# Nanobody replacements against the copper chaperone CopZ

The target was the copper chaperone CopZ from Methanobrevibacter.

Target sequence: MDEKKINVVGMHCPSCVAAVELCMTDLDGVEEAKADLETNTVSVKYDSSKVTDDDLAGAVEEAGFKVE

Starting nanobody, numbered sequentially along the chain: QVQLVESGGGLVQAGGSLRLSCAASGRDFEIHIMAWFRRAPGKEREFVAAINSRKGLTYYTDSVKGRFTISRDHAKNTVSLQMNSLRPEDTAVYYCAARNRKISPDGLFQSWGQGTRVTVSA

Modelled complex:
């Protein structure tokens, strides 16, 4: 089980946090996603044999935000 | 496209409870997230609660946390909002919403119901 912290541009409200966390955890192989408005990051626990970095970035973009 | 139909709205006294229901239907629709929003008279629509479709994880706006519970039934493709300890400030039209993929920019939801009215009297 791998962990990664991703920089996410544009999160400013509770519904932004909900969108990012829920879009990411809906991926098969993501165990946990926790967004932090103070640092504009999301910390992800995932199975790298199932989920790629592109998949993680795609979920953030699907939620409507950008990865840096 | 998904069709969303809300039910369960009505008039209730402060301190009371209501349970809202939202049924989703549509061929070949894959719902990632379902949510409830509300619009109070003269105000903008605001987020209330959301639940993801695969794992059932939830997120609540602070003002309803501990009082409202979002839940879903996989088999029926429905989502419910149990509203307890209602306050006059909860008076609003409540909308069910769904996301199915990345067509919606800025965290927006693609599909919306017509809304169900909840009135909480003092």
């Amino acid at each position: 089980m791998d962990e990664k912290k991703i920089n996410v541009v544009g999160m400013h409200c509770p519904s932004c946090v909900a969108a990012v966390e829920l879009c990411m955890t809906d991926l098969d192989g993501v165990e946990e996603a926790k967004a932090d408005l103070e640092t504009n990051t999301v910390s992800v626990k995932y199975d790298s044999s199932k989920v790629t970095d592109d998949d993680l970035a795609g979920a953030v973009e699907e939620a409507g935000f950008k990865v840096e | 496209q998904v069709q969303l139909v809300e039910s369960g709205g009505g008039l209730v006294q402060a301190g009371g409870s209501l349970r809202l229901s939202c049924a989703a239907s549509g061929r070949d629709f894959e719902i990632h997230i379902m949510a409830w929003f509300r619009r109070a008279p003269g105000k903008e629509r605001e987020f209330v609660a959301a639940i993801n479709s695969r794992k059932g994880l939830t997120y609540y706006t602070d003002s309803v946390k501990g009082r409202f519970t979002i839940s879903r039934d996989h088999a029926k493709n429905t989502v419910s909002l149990q509203m307890n300890s209602l306050r006059p400030e909860d008076t609003a039209v409540y909308y069910c919403a769904a996301r199915n993929r990345k067509i919606s920019p800025d965290g927006l939801f693609q599909s919306w119901g017509q809304g169900t009215r909840v009135t909480v009297s003092a």

All structures and binding changes described here were computed predictions, not experimental observations.

## Design 1: H32L and R99H

H32L and R99H together appeared to improve predicted binding. In CDR1, L32 lay against target E62 as the histidine had. In CDR3, H99 kept the arginine's hydrogen bond to the E62 backbone but lost its contact with target A63, although later models showed that contact again. Nothing here clearly explained the gain, and neither replacement could be credited alone. This design became the current lead.

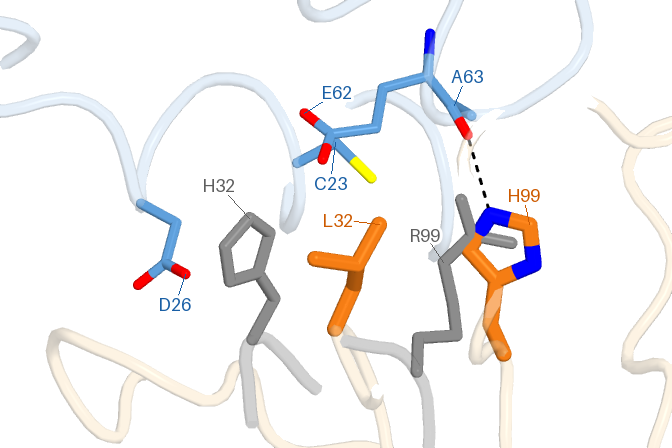
R99H and H32L, with old side chains in gray, new ones in orange, and target C23, D26, E62 and A63 in blue. Each close-up shows one of several predicted models, with close polar atoms joined by dashes; the description keeps to bonds found in a majority of the models.

## Design 2: L57R and K102R

With L57R and K102R in place, predicted binding rose sharply. In CDR2, R57 preserved the leucine's packing against target T25 and added a hydrogen bond to the backbone of target E31. In CDR3, R102 gave up the lysine's contact with target E62. Binder K55 traded its contacts with target T25 and L27 for a salt bridge to target D28, and binder L108 came to rest against target S15.

Arginine plausibly suited position 57 because its stem can pack while its charged tip reaches toward an acidic surface, but it was never tested alone. Both replacements were carried forward.

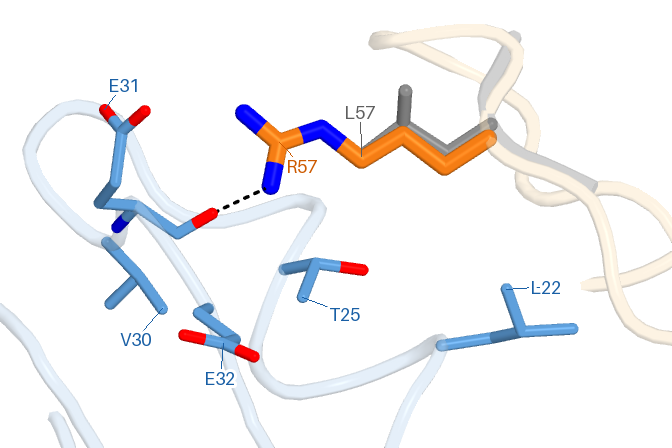
L57R beside target L22, T25, V30, E31 and E32.

## Design 3: I51F and H99Y

For I51F with H99Y, predicted binding went down steeply. In the current lead, CDR2 residue I51 only grazed target L22, while binder H99 bonded to the backbone of target E62 and leaned on A63. The variant could not be placed reliably on the target, so its contacts were unknown. Either larger ring might have been hard to accommodate, and neither was kept.

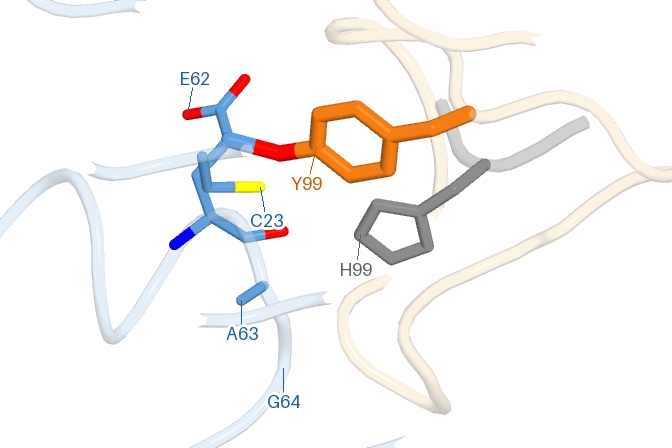
H99Y with target C23, E62, A63 and G64.

## Design 4: N52D

Predicted affinity following N52D turned out far lower. In CDR2, N52 had hydrogen-bonded to target T25 and the L22 backbone while nestling against L22 and D26. The aspartate variant gave no trustworthy binding geometry and was dropped. Aspartate matches asparagine in size, so the likely problems were the loss of the amide's hydrogen-bond donor and a negative charge beside target D26.

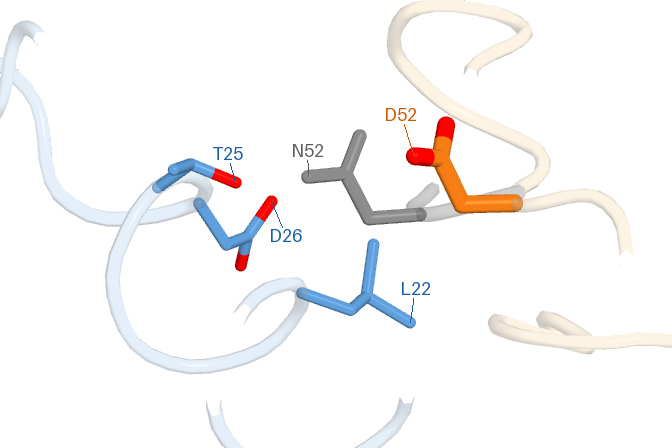
N52D with target L22, T25 and D26.

## Design 5: N100L

Between the current lead and the N100L variant, the better predicted binder was the variant. Neither asparagine nor leucine at this CDR3 position made lasting contact with the target, so any effect was presumably indirect, perhaps through the loop's shape. N100L joined the current lead.

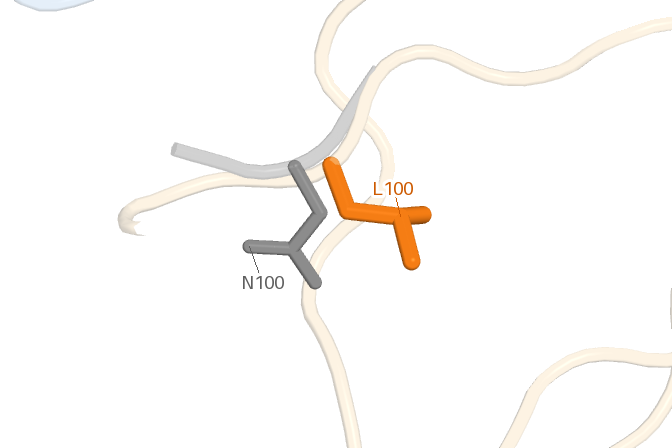
N100L, with no target residue near enough to be drawn.

## Design 6: N52Q

N52Q appeared to impair predicted binding severely. Glutamine reproduced the asparagine's contacts with target L22, T25 and D26, but the neighboring binder residues S53 and R54 lost their hydrogen bonds to D26. New salt bridges from R54 to target D26 and D28, and a bond from binder K55 to the target T25 backbone, did not compensate. The extra methylene probably nudged CDR2 out of its close fit around D26. The current lead kept N52.

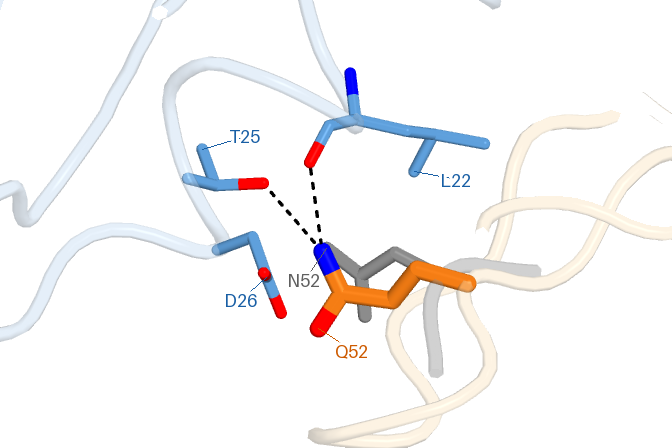
N52Q with target L22, T25 and D26.

## Design 7: D28T and N52Q

With D28T and N52Q in the binder, predicted binding fell. The binder's own D28, in CDR1, had no persistent target contact, nor did the threonine. Q52 kept its hydrogen bonds but no longer lay against target D26, and binder S53 and R54 again lost their hydrogen bonds to that aspartate. The R54 salt bridges reappeared, and framework F47 reached target P14. The setback was smaller than with N52Q alone, but the pair was not kept.

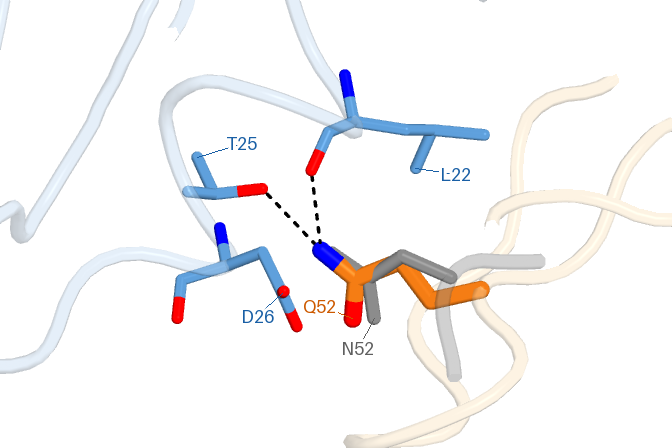
N52Q near target L22, T25 and D26.

## Design 8: L108I

For L108I, predicted binding stayed about where it was. In CDR3, L108 had rested against target S15, C16 and F65, and isoleucine retained C16 and F65. Binder K55 and R101 lost their salt bridges to target D28 and E62, respectively, while binder K55 and H99 gained hydrogen bonds. These exchanges may have roughly canceled, and the current lead retained leucine.

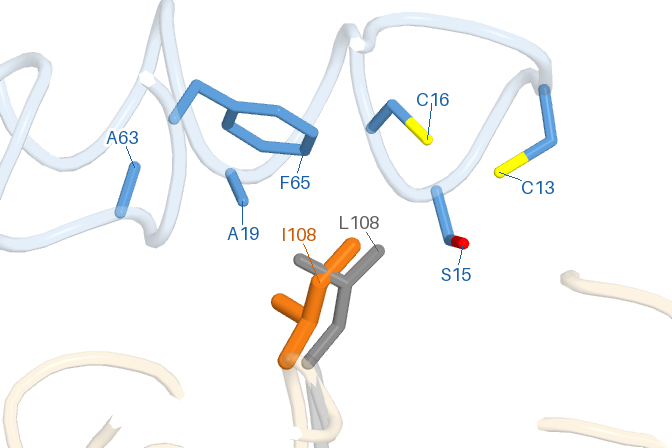
L108I among target C13, S15, C16, A19, A63 and F65.

## Design 9: N52Q and I103S

Computed affinity following N52Q and I103S came out lower. Position 103, in CDR3, did not steadily engage the target with either side chain. Q52 held the asparagine's contacts, yet the hydrogen bonds from binder S53 and R54 to target D26 disappeared, pointing to the same disturbance as with N52Q alone. Both replacements were set aside.

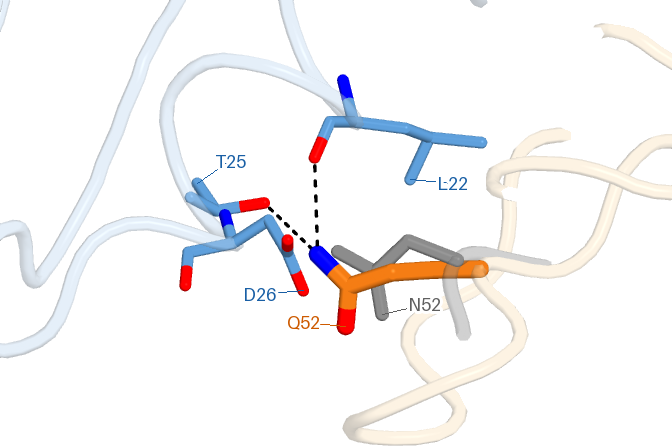
N52Q alongside target L22, T25 and D26.

## Design 10: P105S and L108I

Of the current lead and the variant carrying P105S and L108I, neither was clearly the better predicted binder. In CDR3, S105 lost the proline's contact with target G64, and I108 again let go of target S15. Binder K55 exchanged its salt bridge to target D28 for contacts with target T25 and V30. The proline's contact thus seemed dispensable in this setting, but the current lead stayed unchanged.

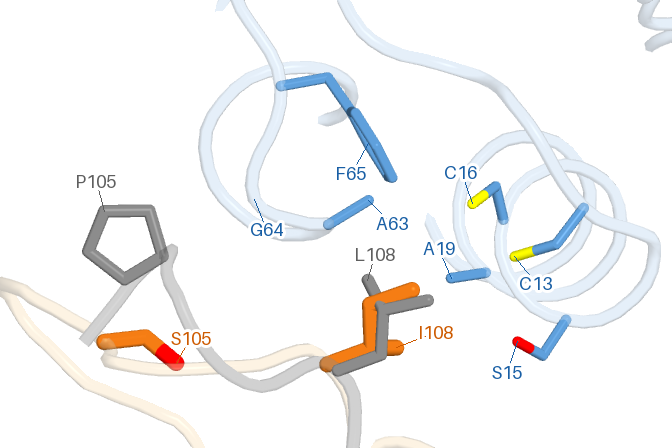
L108I and P105S with target residues including S15, C16, G64 and F65.

## Design 11: N52K

N52K appeared to weaken predicted binding. The lysine lay along target L22, C23 and D26 and formed salt bridges with D26 and E62. However, the asparagine's hydrogen bonds to target L22 and T25 were gone, as were those from binder S53 and R54 to D26. Complementary charge seemed a poor substitute for that network, and the replacement was rejected.

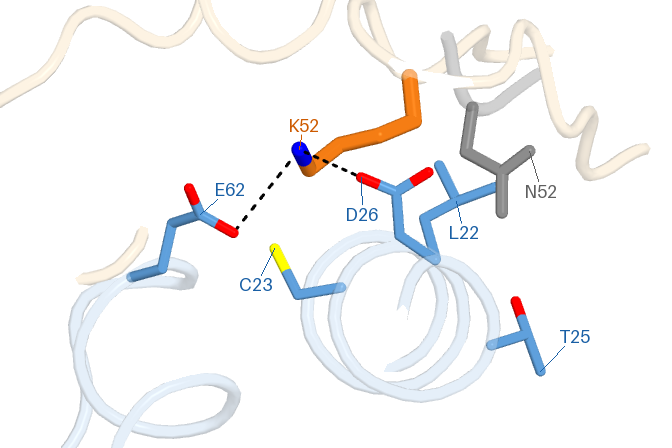
N52K with target L22, C23, T25, D26 and E62.

## Design 12: I51Y

With I51Y in place, predicted binding fell sharply. Binder I51 had only brushed target L22, and the variant yielded no dependable complex to inspect. This position usually faces a nanobody's core, where an aromatic ring could distort the base of CDR2, an inference that would also fit the design containing I51F. Isoleucine stayed.

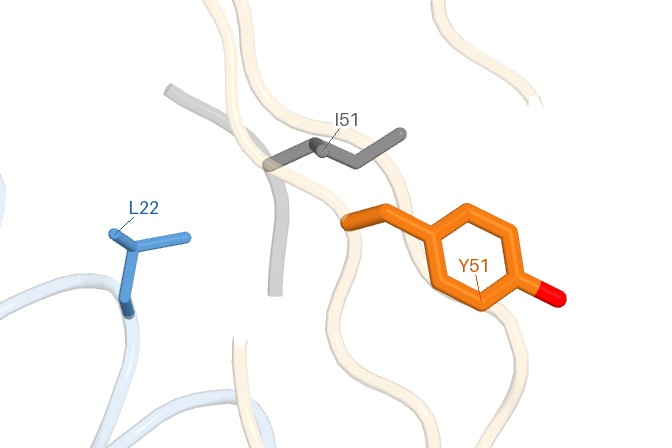
I51Y with target L22.

## Design 13: I51V and N52Q

For I51V with N52Q, modelled binding went down a long way. V51 skimmed target L22 much as isoleucine had, and Q52 retained the asparagine's contacts. Binder S53 lost its hydrogen bonds to target D26, and binder I33 parted from target A19, although binder F47 and R54 gained contacts. Since N52Q alone had caused a similarly large drop, valine could not be blamed separately. Neither was carried forward.

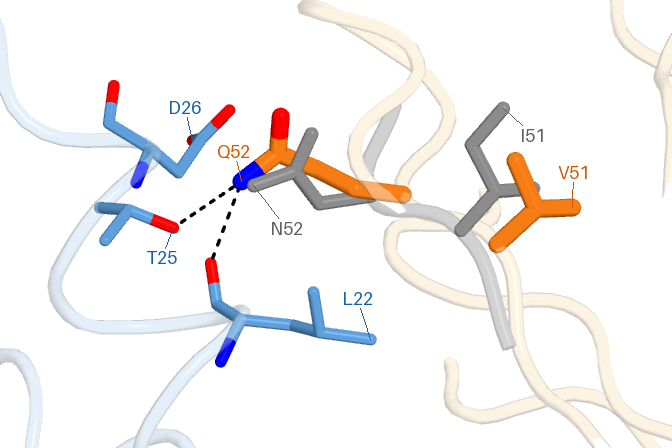
N52Q and I51V with target L22, T25 and D26.

## Design 14: L108Y

Predicted affinity following L108Y turned out lower. Tyrosine hydrogen-bonded to target S15 and the C16 backbone and reached A19, but gave up the leucine's contact with target F65. The salt bridges of binder K55 and R101 also vanished. Because L108I had lost those same bridges without evident cost, the missing F65 contact or the bulkier, more polar ring was the likelier cause. Leucine was retained.

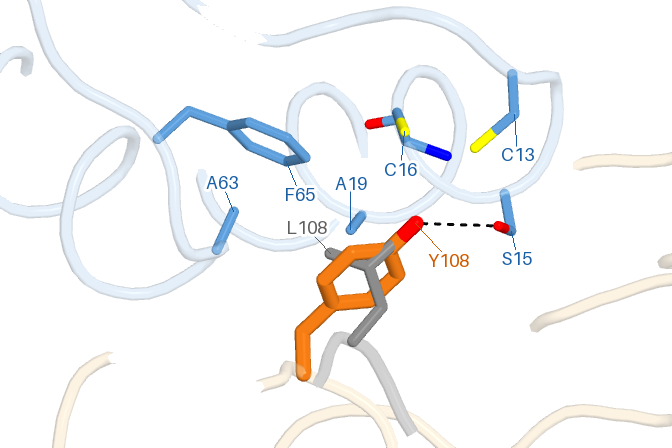
L108Y among target C13, S15, C16, A19, A63 and F65.

## Design 15: T58I

Between the current lead and the T58I variant, the better predicted binder by far was the current lead. Both side chains at this CDR2 position made only glancing contact with target L22, so the contacts did not explain the loss. The threonine, whose hydroxyl may have supported the nanobody's local structure, was kept.

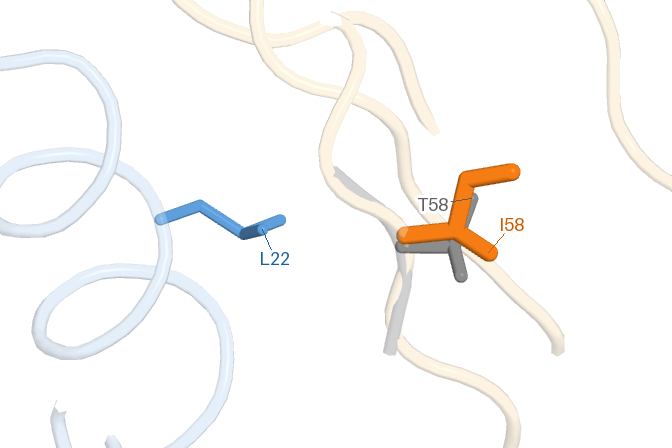
T58I with target L22.

## Design 16: N52Q and D106N

N52Q with D106N appeared to impair predicted binding. Position 106, in CDR3, made no stable target contact before or after. Q52 once more preserved the asparagine's contacts while binder S53 and R54 lost their hydrogen bonds to target D26. D106N may have softened the glutamine's penalty, though no contact showed how, and the pair was discarded.

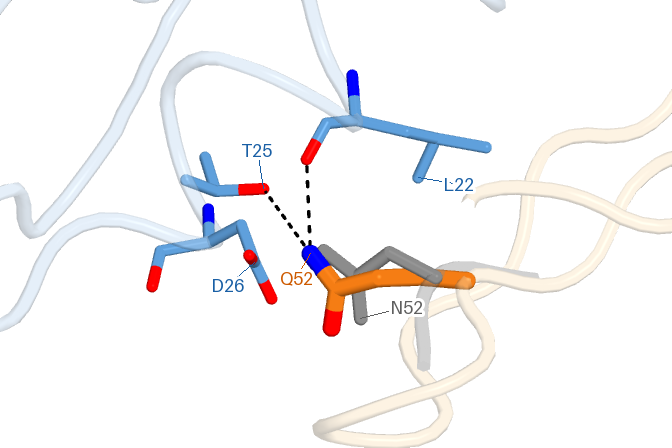
N52Q next to target L22, T25 and D26.

## What the predictions favored against CopZ

The best overall was design 5, carrying H32L, L57R, R99H, N100L and K102R. It was predicted to bind far better than the starting nanobody, with moderate confidence in the modelled interface.

Final sequence: QVQLVESGGGLVQAGGSLRLSCAASGRDFEILIMAWFRRAPGKEREFVAAINSRKGRTYYTDSVKGRFTISRDHAKNTVSLQMNSLRPEDTAVYYCAAHLRRISPDGLFQSWGQGTRVTVSA

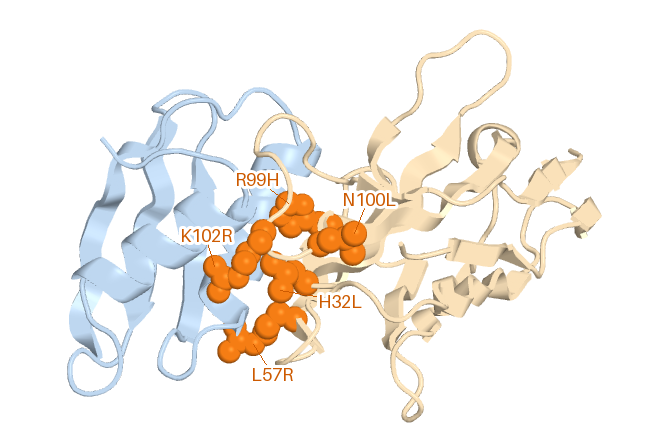
The whole final complex, with the target in pale blue, the binder in pale orange and the side chains that differ from the start as orange spheres.

The predictions favored a closely fitted polar CDR2 against target L22, T25 and D26. That meant a short, neutral amide at binder position 52, with S53 and the backbones of R54 and K55 hydrogen-bonding to target D26. Long basic side chains at binder positions 55 and 57 reached target D28 and the E31 backbone.

Nonpolar and aromatic binder residues I33, F37, F47 and Y59, none of them varied, covered the target helix from S15 to L22. Binder position 108 did best with leucine or isoleucine against target C16 and F65. Binder L32, H99 and R101 gathered around target E62, and leucine was preferred to asparagine at binder position 100 despite making no steady contact.

The predictions argued against lengthening or charging binder residue 52, placing an aromatic ring at 51, and using isoleucine at 58 or tyrosine at 108. Above all, they favored preserving the hydrogen bonds around target D26 over trading them for extra salt bridges.